A binder for this site on N-glycosidase Npun_R5314, from Nostoc punctiforme, has to solve a mixed chemical problem. Leucines on the target's helices and an isoleucine in its terminal loop offer greasy surface to bury, but among them lie charged and polar side chains that need water or a partner.

Target sequence: MTIYFYKVWQPYGCFSNFSPHGIHIQDTYWATVEHYYQAQKFVGSKDAAIIPLIHAAATPEEAAALGRCSTRQLRRDWDLVKTQIMREAVLKKFLTHADIREVLLKTGDELLVENSPTDSFWGCGANKAGLNHLGKTLMSVREEIRNLLSLTGIYE

Starting nanobody (VHH): QVQLQESGGGLVQPGGSLRLSCAASGFTSGYTVMSWVRQAPGEGREWVSFIYQSIDFTYYADSVKGRFTIARDNVKNTLYLLMDSLKSDDTAVYYCAKIEFLPGGRVIVYWGQGTQVTVSS

The two are predicted to dock like this:
Amino acid sequence: MTIYFYKVWQPYGCFSNFSPHGIHIQDTYWATVEHYYQAQKFVGSKDAAIIPLIHAAATPEEAAALGRCSTRQLRRDWDLVKTQIMREAVLKKFLTHADIREVLLKTGDELLVENSPTDSFWGCGANKAGLNHLGKTLMSVREEIRNLLSLTGIYE
Amino acid sequence: QVQLQESGGGLVQPGGSLRLSCAASGFTSGYTVMSWVRQAPGEGREWVSFIYQSIDFTYYADSVKGRFTIARDNVKNTLYLLMDSLKSDDTAVYYCAKIEFLPGGRVIVYWGQGTQVTVSS
């Protein structure tokens, strides 16, 4: 069975990077995974001054708009690190928030797909041929958390 | 290849403190959790604390929460367990363990040799 997710107000909306499940990273609080992900694009770049604006964005939609501006220079290694940066943020999110961790674990071994019509790297894209890297990240995080709990006896 | 060596155990009176160290060597690819596990005589293993190195997420068992602190020193590649307000129930062999999550859902655990902590009046 395949579980499709996309908007925060839809079923499984807590899997979206836009969900209001904040994380602390290096003593900084980020309102959503999306805020953190978009800010990380500029770490060490000449346009790193945008990072505080992304951090302070009132919504993940605003954070995404700031991070997608094509005139700003991304960090040079972005394509090399972006998947790992996303995975670390998603792992932190689901370790931090017990209610959505339970939702994730209850999906068992179901295939998870971000049903994004516009994003073929993180989601399935308009033709459902996208790489679905967010879905893959969620399934990888699901398995890691499941194995950690099984090994340590925590939450069993 | 991966080597873990604990130190800092000993005899201490109730209410006392100890700092355990785990010197780690060897590099592996994968997502890593460093942990402290204890085993009292005649008991099973208890996972007392762990830290996800990449995200600085920490866990403490209820039995030690508020009394023990896990910490790491990335320069020395050393894991610590700071134990305060020790009780007789904390008497155990304490093991450093490295949990490595590998592709395909595989899990590998590397163990140190252990260090004895004895809390007695």
């Amino acid at each position: 069975m395949t579980i499709y997710f996309y908007k925060v107000w839809q079923p499984y909306g807590c899997f979206s990077n836009f969900s209001p499940h904040g994380i602390h990273i290096q003593d900084t609080y980020w309102a959503t995974v999306e805020h953190y992900y978009q800010a990380q694009k500029f770490v060490g770049s000449k346009d790193a001054a945008i990072i505080p604006l992304i951090h302070a964005a009132a919504t993940p939609e605003e954070a995404a708009a700031l991070g997608r501006c094509s005139t700003r220079q991304l960090r040079r290694d972005w394509d090399l690190v972006k998947t790992q940066i996303m995975r670390e943020a998603v792992l932190k999110k689901f370790l931090t928030h017990a209610d959505i961790r339970e939702v994730l674990l209850k999906t068992g071994d179901e295939l998870l797909v971000e049903n994004s019509p516009t994003d073929s790297f993180w989601g399935c894209g308009a033709n459902k041929a996208g790489l679905n890297h967010l879905g893959k990240t969620l399934m990888s995080v699901r398995e890691e958390i499941r194995n950690l709990l099984s090994l340590t006896g925590i939450y069993e | 290849q991966v080597q873990l060596q604990e130190s800092g155990g000993g005899l201490v009176q109730p209410g006392g403190s100890l700092r355990l160290s785990c010197a780690a060597s060897g590099f592996t690819s994968g997502y890593t959790v460093m942990s402290w596990v204890r085993q009292a005589p005649g008991e099973g293993r208890e996972w007392v604390s762990f830290i996800y190195q990449s995200i600085d997420f920490t866990y403490y068992a209820d039995s030690v929460k508020g009394r023990f602190t896990i910490a790491r020193d990335n320069v020395k590649n050393t894991l610590y367990l700071l134990m305060d307000s020790l009780k007789s129930d904390d008497t155990a062999v304490y093991y450093c363990a490295k949990i490595e999550f590998l592709p395909g859902g595989r899990v590998i655990v590397y163990w140190g040799q252990g260090t004895q902590v004895t809390v007695s009046s």

Every structure and every effect on binding here is computed, not measured. Residues are numbered sequentially along each chain, not by an antibody scheme.

At the start, the binder's CDR2 loop lays Y52, I55 and F57 over target L91, K92 and L95, while CDR3 and framework W47 gather around target L151. Each design mutates the incumbent, the best design so far.

## Design 1: position 105

The predicted outcome of G to S at position 105, in CDR3, is improved engagement of the target. The glycine's backbone hydrogen-bonds to target N147, whereas serine rests against target E143. A small polar side chain plausibly suits this acidic neighbour. The mutation is carried forward.

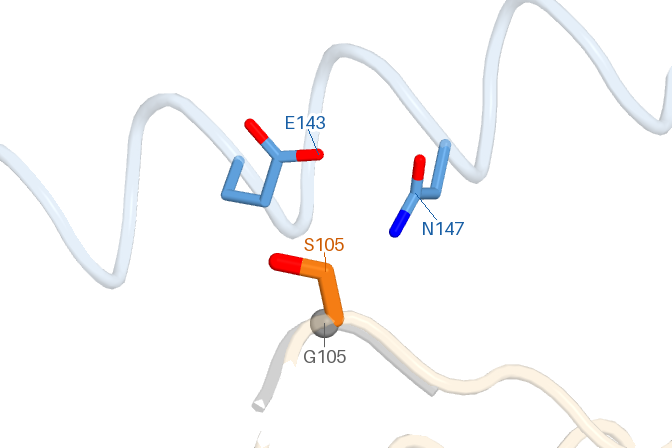
G to S at position 105, with the old residue gray, the new one orange, and target E143 and N147 blue. Each close-up shows one of several predicted models, with close polar atoms joined by dashes; only those that persist from model to model count as bonds in the text.

## Design 2: position 31

The variant with Y to F at position 31, in CDR1, should bind about as well as the incumbent. Tyrosine only grazes target R87 and E144, while phenylalanine, lacking the hydroxyl, settles against Q84 and E88. Binder D56 gains a backbone hydrogen bond to target K92, but binder Y52 leaves target L148. These shifts seem to cancel, and the incumbent stays.

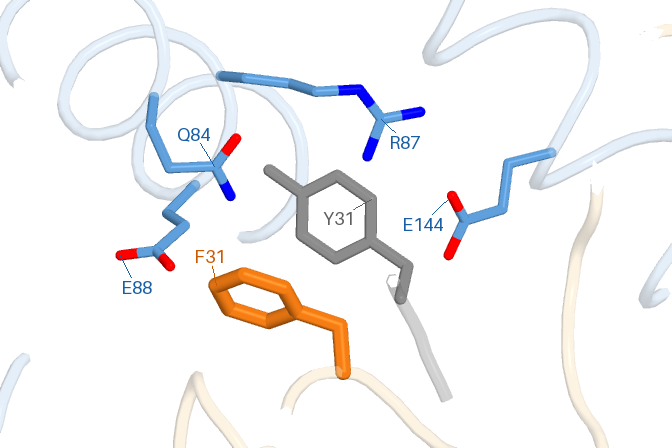
Y to F at position 31, with target Q84, R87, E88 and E144.

## Design 3: position 59

With Y to L at position 59, in CDR2, the modelled nanobody binds worse. Leucine keeps tyrosine's contact with target I154 and adds Y155, and binder W47 gains a hydrogen bond to the backbone of target L151. However, binder Y52 loses its hydrogen bond and packing with target E144, and binder S105 leaves target E143. The distant losses appear to outweigh the local gains, so tyrosine stays.

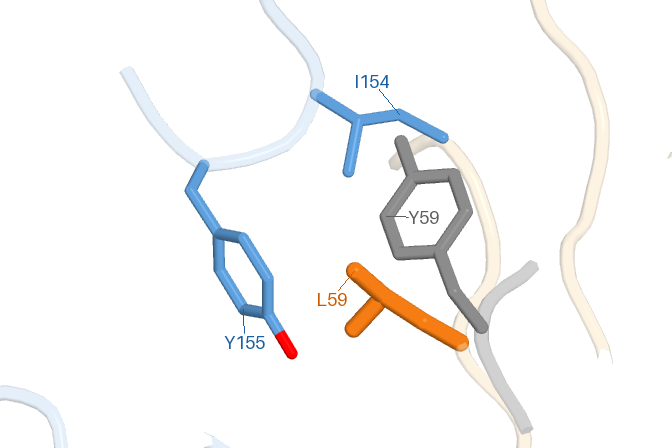
Y to L at position 59, with target I154 and Y155.

## Design 4: position 53

For Q to I at position 53, in CDR2, the computed outcome is a slight improvement. Neither residue holds a lasting contact with the target, so the contacts do not explain the gain. Isoleucine joins the incumbent.

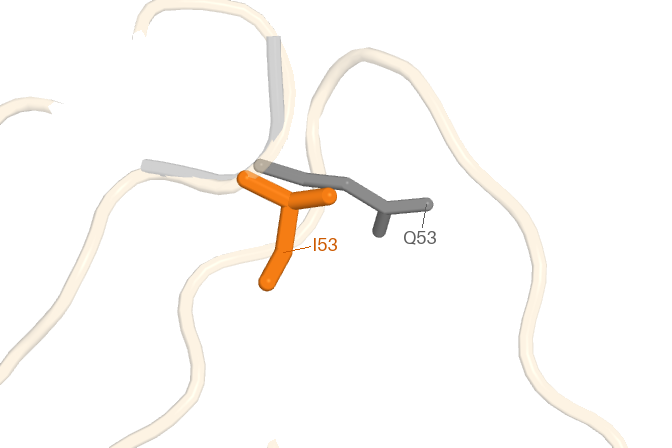
Q to I at position 53, with no target residue near enough to draw.

## Design 5: position 59

The variant with Y to M at position 59 should bind less tightly than the incumbent. Tyrosine lies against target I154, but the flexible methionine merely brushes L95 and R101. Binder W47, F57 and V107 gain contacts, while binder I99 loses target L151 and binder S105 loses target E143. The rearranged packing seems a poor trade, and the mutation is dropped.

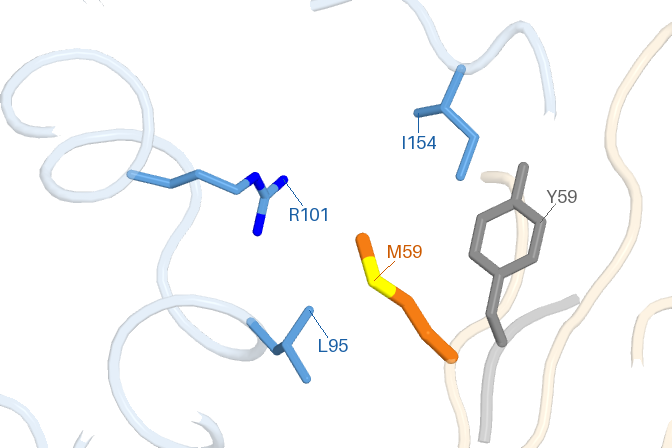
Y to M at position 59, with target L95, R101 and I154.

## Design 6: positions 31, 59 and 102

Combining Y to S at position 31, Y to M at position 59 and L to F at position 102 gives a variant predicted to bind better. Serine gives up tyrosine's contact with target R87, and position 102, in CDR3, has no stable contact before or after. Methionine now lies along target I154, Y155 and E156, where tyrosine reaches only I154.

Methionine alone is unfavourable, so its effect apparently depends on its companions, but no single mutation can take the credit. All three are kept.

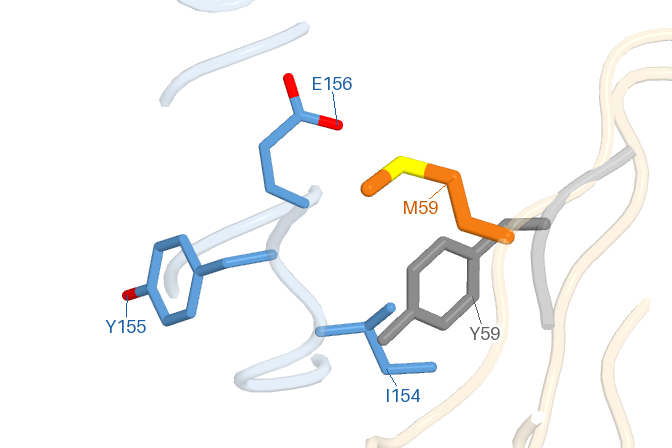
Y to M at position 59, with target I154, Y155 and E156.

## Design 7: position 32

The expected outcome of T to S at position 32, in CDR1, is essentially unchanged binding. The mutation removes a methyl group from a residue that makes no steady contact in either form. Neighbouring binder V33 gains contact with target L148, without evident benefit. Threonine stays.

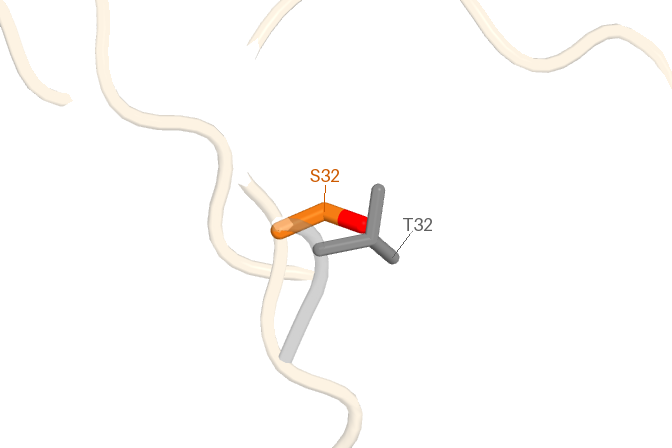
T to S at position 32, with no target residue near enough to draw.

## Design 8: position 31

The variant with S to K at position 31 should bind far less tightly than the incumbent. Serine stays clear of the target, whereas lysine brings a positive charge close to target R87. Binder W47 loses its hydrogen bond and packing with target L151, and binder Y52 its packing with target E144. Repulsion probably unsettles the wider interface, despite new contacts from binder V33 and V107. Serine is retained.

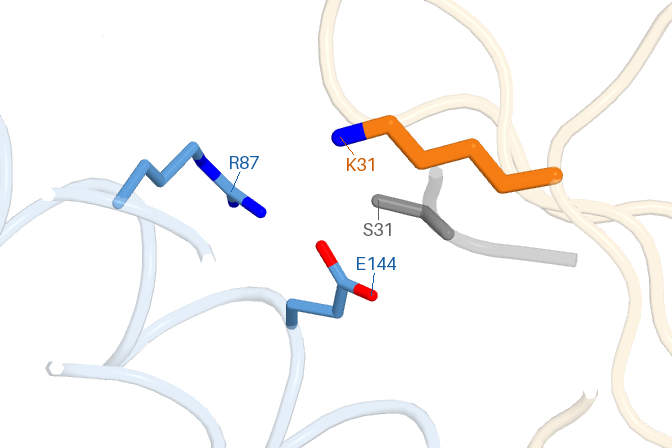
S to K at position 31, with target R87 and E144.

## Design 9: position 52

With Y to I at position 52, in CDR2, predicted binding is slightly worse. Tyrosine spans target L91, L95, E144 and L148 and hydrogen-bonds to E144. Isoleucine, shorter and wholly nonpolar, keeps only L95 and L148, which may be enough to limit the damage. Tyrosine stays.

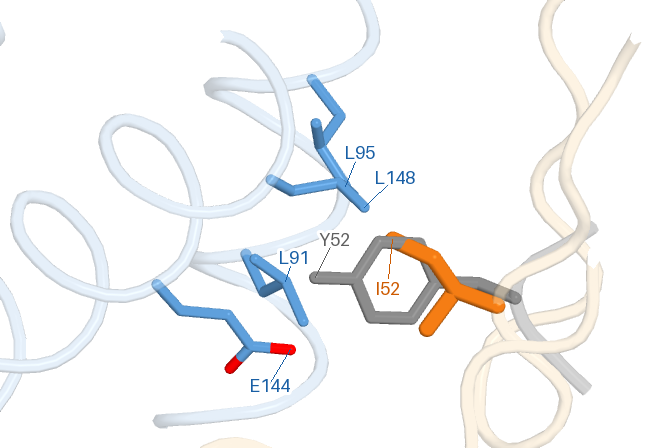
Y to I at position 52, with target L91, L95, E144 and L148.

## Design 10: positions 31, 53 and 105

Together, S to N at position 31, I to P at position 53 and S to G at position 105 leave computed engagement about the same. Asparagine adds a hydrogen bond to target E144, though binder Y52 stops packing there. Position 53 remains out of contact. Glycine exchanges serine's hydrogen bond and packing with target E143 for a backbone bond to N147. Gains may mask losses here, and none of the three is kept.

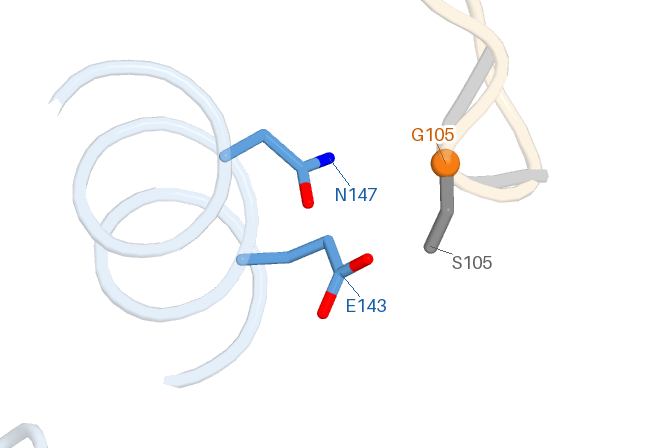
S to G at position 105, with target E143 and N147.

## Design 11: position 29

The variant with S to F at position 29, in CDR1, should bind more tightly than the incumbent. Neither residue touches the target consistently, but binder S105 gains a backbone hydrogen bond to target E143. The ring may act indirectly by influencing how the loops sit, although the contacts do not show how. Phenylalanine is carried forward.

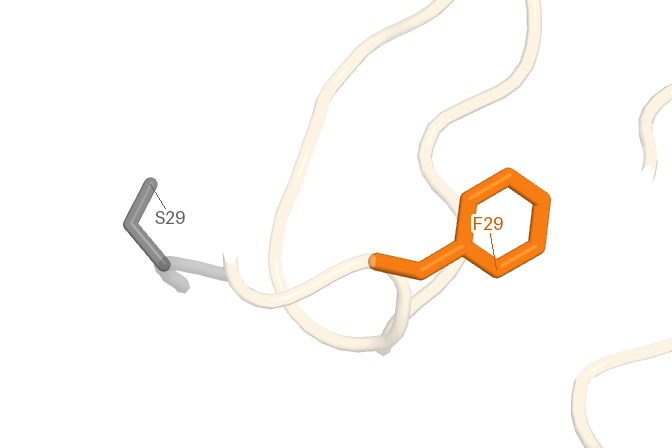
S to F at position 29, with the old binder laid onto the new pose and no target residue near enough to draw.

## Design 12: position 105

With S to R at position 105, the nanobody is expected to bind about as well. Serine hydrogen-bonds to target E143 through both backbone and side chain. Arginine instead forms salt bridges with target D109 and E143, but approaches the positive R146. Repulsion and the lost hydrogen bonds may offset the attraction. Serine stays.

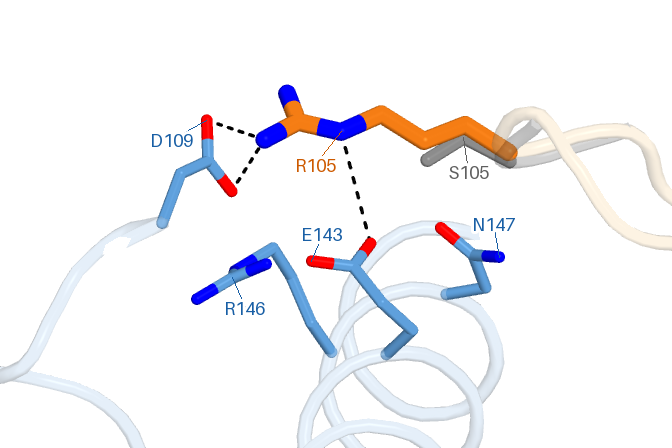
S to R at position 105, with target D109, E143, R146 and N147.

## Design 13: position 33

The predicted outcome of V to W at position 33, in CDR1, is weaker binding. Valine only skims target L148, whereas tryptophan presses on L95 and L148 and hydrogen-bonds to E144. Other contacts form too, but binder Y52 loses target L95, and binder W47 loses target T152 and its bond to the L151 backbone. The bulky ring seems to displace established interactions, and it is not kept.

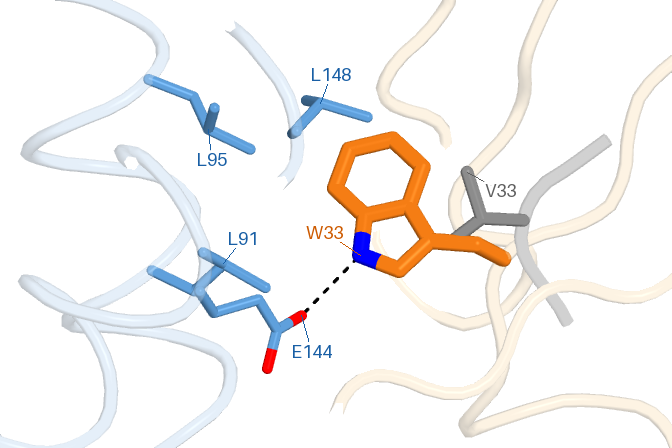
V to W at position 33, with target L91, L95, E144 and L148.

## Design 14: position 56

The variant with D to I at position 56, in CDR2, should bind less tightly than the incumbent. Both residues make only glancing contact with target K92, and binder W47 loses its hydrogen bond to the target L151 backbone. Aspartate may offer a loose attraction to the lysine, but the local contacts do not settle the cause. Aspartate stays.

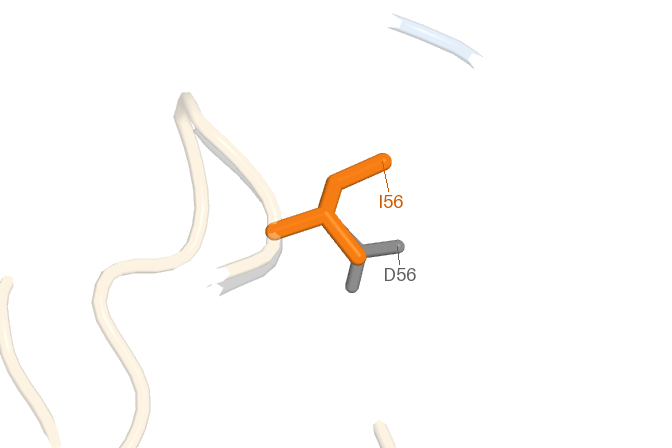
D to I at position 56, with no target residue near enough to draw.

## What this target wants

The best overall is design 11, predicted to bind far better than the start, with a confidently modelled interface. It carries F29, S31, I53, M59, F102 and S105.

Final sequence: QVQLQESGGGLVQPGGSLRLSCAASGFTFGSTVMSWVRQAPGEGREWVSFIYISIDFTMYADSVKGRFTIARDNVKNTLYLLMDSLKSDDTAVYYCAKIEFFPGSRVIVYWGQGTQVTVSS

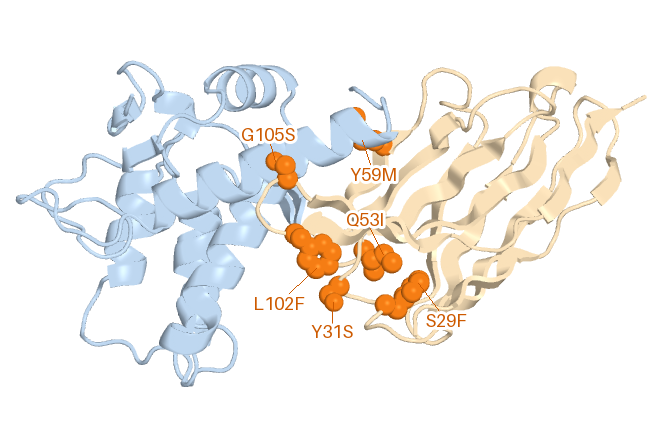
The final complex, with the target pale blue, the binder pale orange, and side chains that differ from the start as orange spheres.

The predictions favor broad hydrophobic cover with well-placed hydrogen bonds. Binder F50, Y52, I55 and F57 cover target L91, L95 and L148, with tyrosine at 52 also satisfying target E144. Binder F101 and V107 meet target N147, while W47, I99 and V109 surround target L151. At binder position 105, serine suits target E143, and arginine offers no advantage. Binder M59 follows the target's terminal loop, but is favored only in the company of S31 and F102. Away from direct contact, F29 helps and I53 helps slightly.

The predictions argue against a positive charge at binder position 31, tryptophan's bulk at 33, isoleucine at 52 or 56, and lone swaps of Y59 for leucine or methionine. They also caution against gaining local contacts at the expense of those that binder W47 and Y52 already make.